# A nanobody against magnesium-dependent phosphatase 1

The binder covers a patch of strands, loops and helix segments on magnesium-dependent phosphatase 1 from Acanthoscelides obtectus, where hydrophobic side chains mix with charges and exposed backbone. All structures and binding effects here are predicted by computer, and none is measured.

Target sequence: METRLKLIAFDLDYTLWPFRLDTDVVAPFQKRSNGNIVDSKGTKLNCYHEVPGILKSLDEDGFILAIVSRIAKTKAARQLLEIIGWDSFFSFKEIYPGHKSLHFQRIKDQSKIDYHEMLFFDDEHLLTIL

Starting nanobody: EVQLQESGGGLVQAGGSLRLSCAASGRTSKILFYGWFRQAPGKEREFVAEIARFSGDTYYADSVKGRFTISRDNAKNTVYLQMNSLKPEDTAVYYCAALLNADTGEYYWGQGTQVTVSS

Numbering runs sequentially along each chain rather than by an antibody scheme. Every change is in the binder and is judged against the current lead, initially the starting nanobody.

## CDR1 beside the target's Asp59

The first variant, p.Arg27Asn, replaces an arginine that forms a salt bridge with the target's Asp59. It is far less likely to bind, by the model, and yields no reliable pose. Asparagine is probably too short, and too lacking in charge, to stand in.

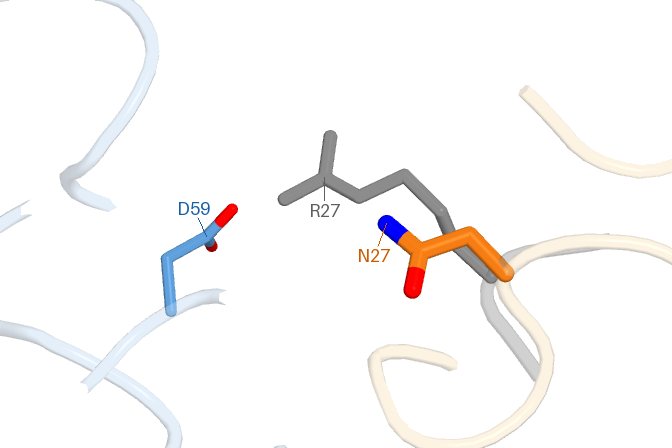
The p.Arg27Asn change beside target Asp59, with the old side chain gray, the new one orange and target residues blue. Each close-up shows one of several predicted models, with close polar atoms joined by dashes; the text goes by what most predictions agree on, which may be fewer bonds.

## CDR2 and the target's Lys112 loop

Binder Asp57 only grazes the target's Lys112. Changing it, p.Asp57Gln, is predicted to impair binding severely, leaving no dependable complex. A negative charge near the lysine may matter even without close contact.

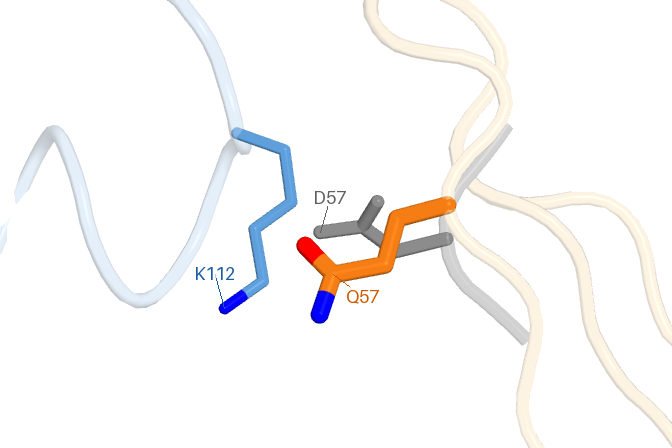
The p.Asp57Gln change with target Lys112.

With p.Tyr59Gly, the binder gives up a tyrosine that hydrogen-bonds to the same lysine. The model finds this variant more likely to bind, and it becomes the current lead. Gly59 makes no lasting target contact, so the contacts do not explain the gain.

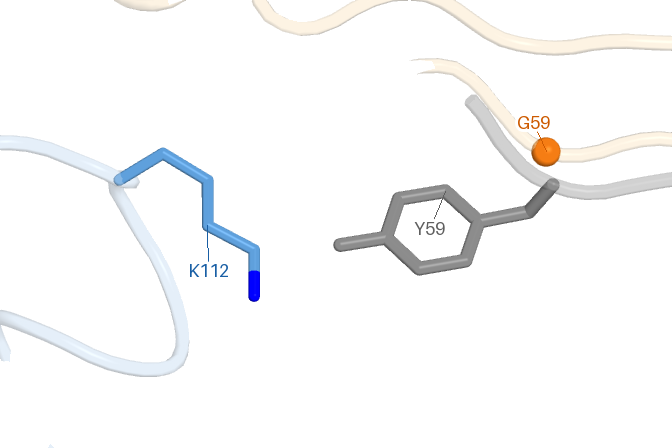
The p.Tyr59Gly change with target Lys112.

Next, p.Phe54Gln replaces a ring resting against the target's Lys6, Ile64 and Ile113. Predicted binding falls sharply, and no convincing pose remains. A polar amide likely covers the two isoleucines poorly.

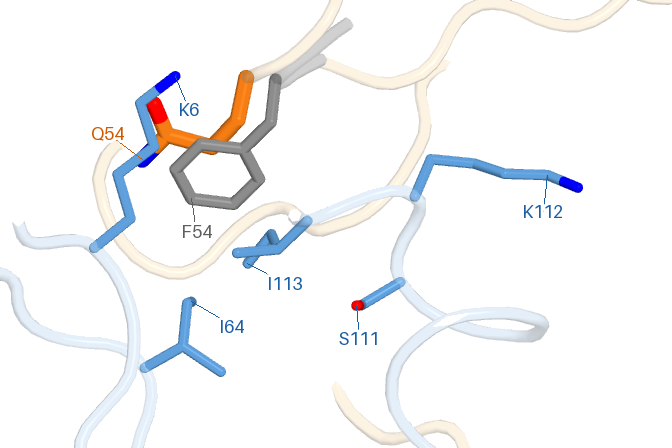
The p.Phe54Gln change among target Lys6, Ile64, Lys112 and Ile113.

## CDR3 and its neighboring loops

One variant combines p.Phe33Ala, at a ring lying against target Lys112, with p.Asn101His, at a residue brushing target Phe90, Ser91 and Lys93. Together they are predicted to impair binding. Ala33 loses touch with the target, while His101 meets Ser88 and hydrogen-bonds to the Phe90 backbone. Binder Lys30 gains a bond to the target's Phe89 backbone, but binder Asp103 loses its backbone bond with Ser91. The losses apparently outweigh the gains, though neither change can be blamed alone.

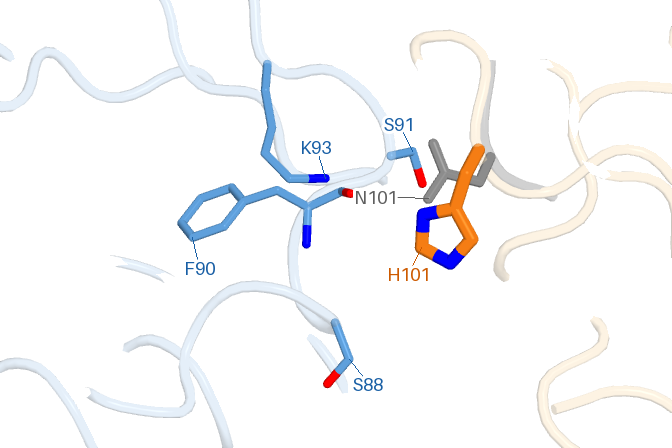
The p.Asn101His change with target Ser88, Phe90, Ser91 and Lys93.

Binder Ser29 lightly touches the target's Gly62 and Ile64, and binder Leu100 hydrogen-bonds through its backbone to Ser91. Pairing p.Ser29Thr with p.Leu100Ile leaves predicted binding about the same, so the current lead stands. Thr29 settles against Gly62, and Ile100 keeps the backbone bond, as suits two conservative substitutions.

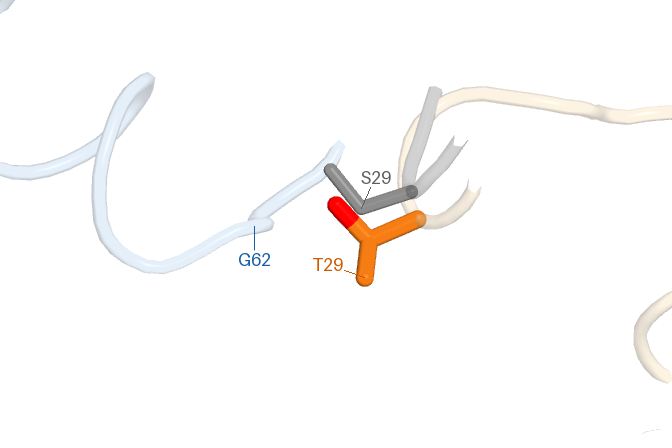
The p.Ser29Thr change with target Gly62.

Another pair is p.Ser55Thr, at a serine skimming target Lys112, and p.Leu100Ala, at the residue bonded to Ser91. By the model, binding becomes much less likely, with no credible pose. Alanine can still make a backbone bond, so lost bulk at 100 or added branching at 55 may disturb the loops.

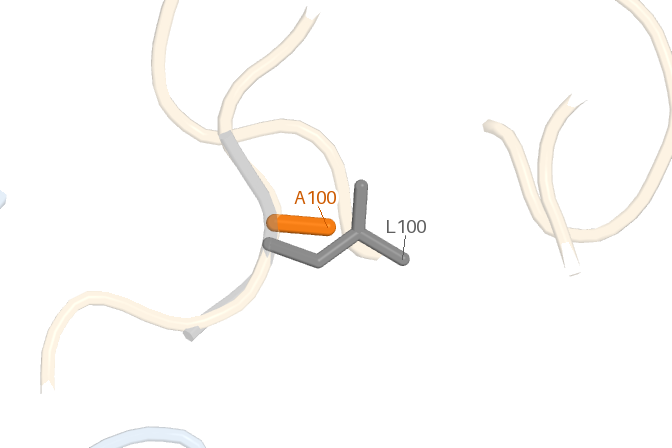
The p.Leu100Ala change, with no target residue near enough to draw.

The changes p.Ser29Asn and p.Asp57Leu alter two light contacts, with target Gly62 and Ile64 and with Lys112, respectively. The pair is predicted to impair binding greatly, and the model cannot place the binder reliably. Losing the charge at 57 could suffice, as with glutamine, but Asn29 may contribute.

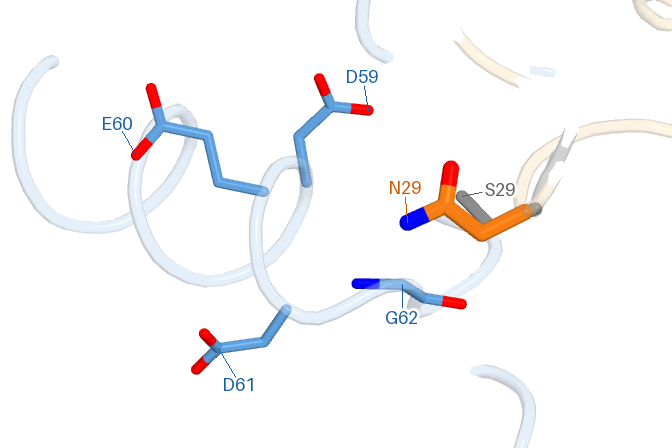
The p.Ser29Asn change near target Asp59, Glu60, Asp61 and Gly62.

## Around the target's Gln110 and Lys112

Binder Ala52 sits against target Lys112, and p.Ala52Glu puts an acid there. This variant is far less likely to bind, by the model, and has no trustworthy pose. Despite the complementary charge, there may be room only for a small side chain.

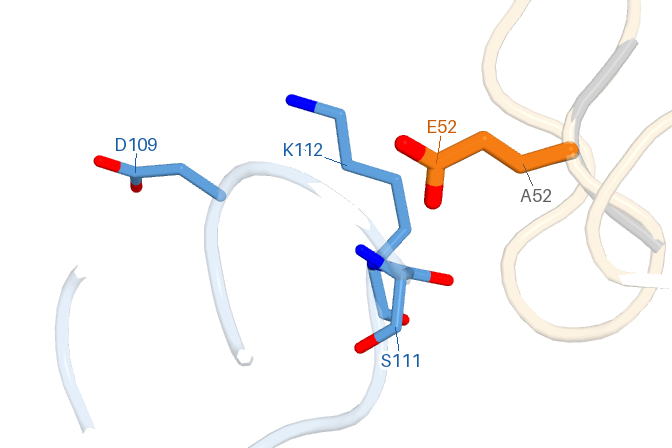
The p.Ala52Glu variant laid onto the earlier pose, with target Asp109, Ser111 and Lys112.

Binder Phe33 leans on that lysine and Asp57 barely reaches it; p.Phe33Leu and p.Asp57Phe replace both. A large predicted impairment follows, without a settled pose. The variant removes both the ring at 33 and the charge at 57, and either loss could be responsible.

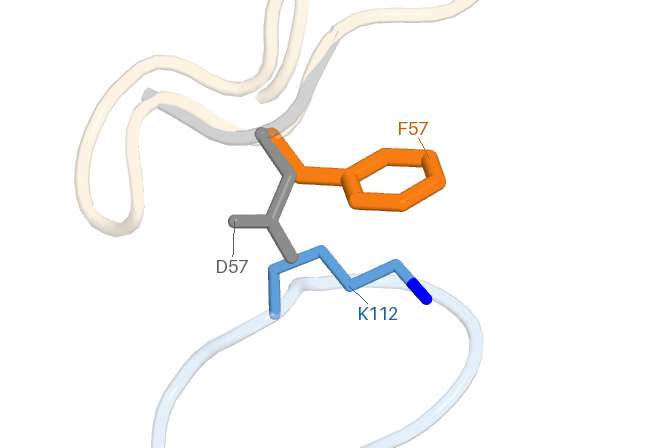
The p.Asp57Phe change, with the variant laid onto the earlier pose beside target Lys112.

On its own, p.Phe33Trp enlarges the ring that contacts Lys112. It is predicted to improve binding and joins Gly59 in the current lead. Trp33 keeps the lysine contact and adds a hydrogen bond to the target's Gln110 backbone, while binder Asp57 now packs against Lys112 too. The indole likely helps by combining a broad aromatic face with an NH donor that phenylalanine lacks.

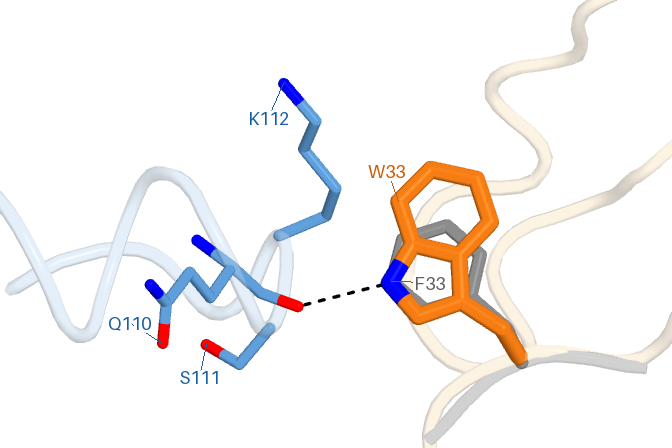
The p.Phe33Trp change with target Gln110, Ser111 and Lys112.

Then p.Trp33Glu swaps that indole, which touches Gln110 and Lys112, for a carboxylate. The model rates binding much less likely. Glu33 holds no steady contact, and Asp57 no longer packs against the lysine. This position appears to need a ring more than an opposite charge.

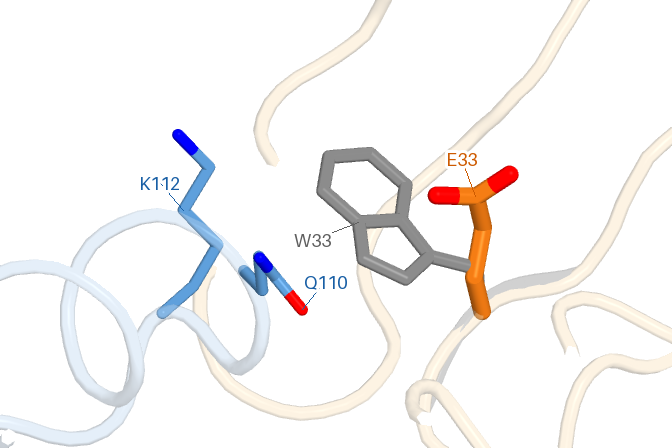
The p.Trp33Glu change with target Gln110 and Lys112.

## The Asp59 side and the interface rim

Binder Lys30 forms a salt bridge with target Asp59 and hydrogen-bonds to the Phe63 backbone. Replacing it, p.Lys30Tyr, is predicted to impair binding heavily, and no reliable pose emerges. A neutral, rigid ring probably cannot do both jobs of a flexible, charged amine.

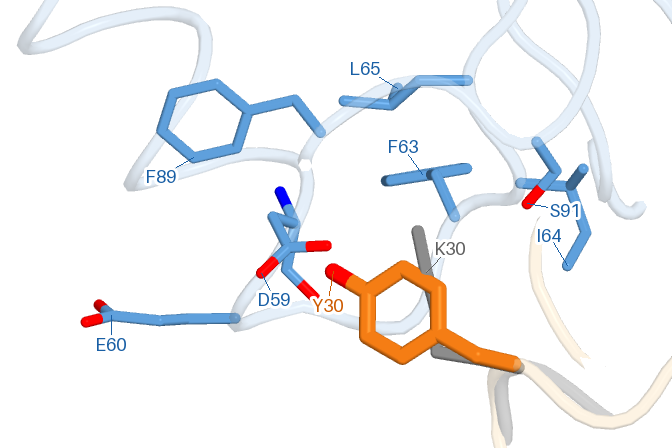
The p.Lys30Tyr variant laid onto the earlier pose, near target Asp59, Phe63, Ile64 and Phe89.

The pair p.Gly59Asn and p.Tyr107Lys alters two binder residues with no sustained target contact. This variant is more likely to bind, by the model, and both changes enter the current lead. Neither new residue makes steady contact either, so the reason is unclear and the credit cannot be divided.

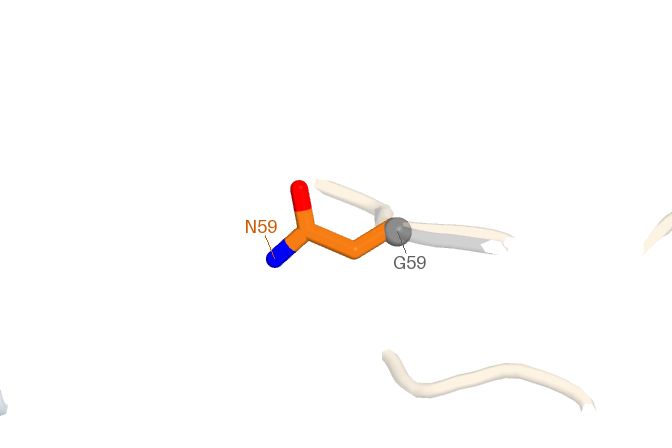
The p.Gly59Asn change, with no target residue close enough to show.

In another variant, p.Arg27His removes the arginine paired with target Asp59, and p.Asn101His replaces a residue grazing Phe90 and Ser91. The prediction is impaired binding. His27 has no stable contact. His101 again meets Ser88 and the Phe90 backbone, while binder Asp103 loses its backbone bond with Ser91 and its packing on Lys93. That bond disappears in both His101 variants, suggesting that histidine shifts CDR3, although the lost salt bridge may also count.

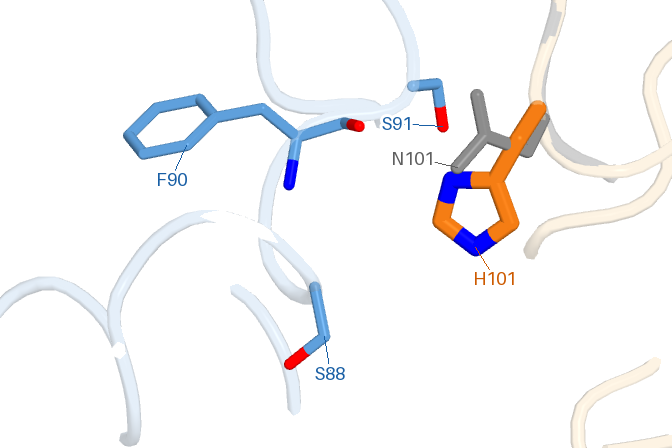
The p.Asn101His change with target Ser88, Phe90 and Ser91.

## The whole interface

The best design carries p.Phe33Trp, p.Tyr59Asn and p.Tyr107Lys. By the model, it is far more likely to bind than the starting nanobody, and its interface is predicted with confidence.

Final nanobody: EVQLQESGGGLVQAGGSLRLSCAASGRTSKILWYGWFRQAPGKEREFVAEIARFSGDTNYADSVKGRFTISRDNAKNTVYLQMNSLKPEDTAVYYCAALLNADTGEKYWGQGTQVTVSS

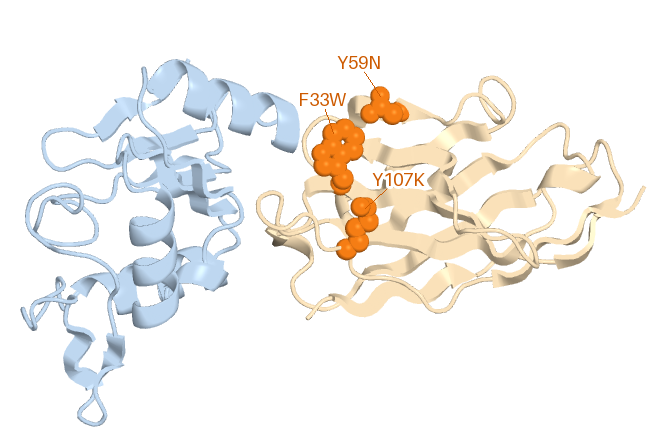
The final complex, with the target pale blue, the binder pale orange and side chains that differ from the start as orange spheres.

The predictions favor long, positive side chains at binder positions 27 and 30, facing the target's Asp59. They favor hydrophobic cover for target Ile64, supplied by Leu32 and Phe54. Around target Lys112, they favor tryptophan at 33, a small residue at 52 and aspartate at 57, which forms a salt bridge with the lysine in the final model.

In CDR3, the favored designs keep backbone bonds from positions 100, 102 and 103 to target Ser91, and salt bridges from Asp103 to target Arg78 and Lys93. Leucine or isoleucine appears acceptable at 100, and position 59 needs no target contact.

The predictions argue against removing the charges at 27, 30 or 57, losing the ring at 33 or 54, or placing glutamate at 33 or 52 simply because a lysine is near. Histidine at 101, seen only alongside other changes, also warrants caution.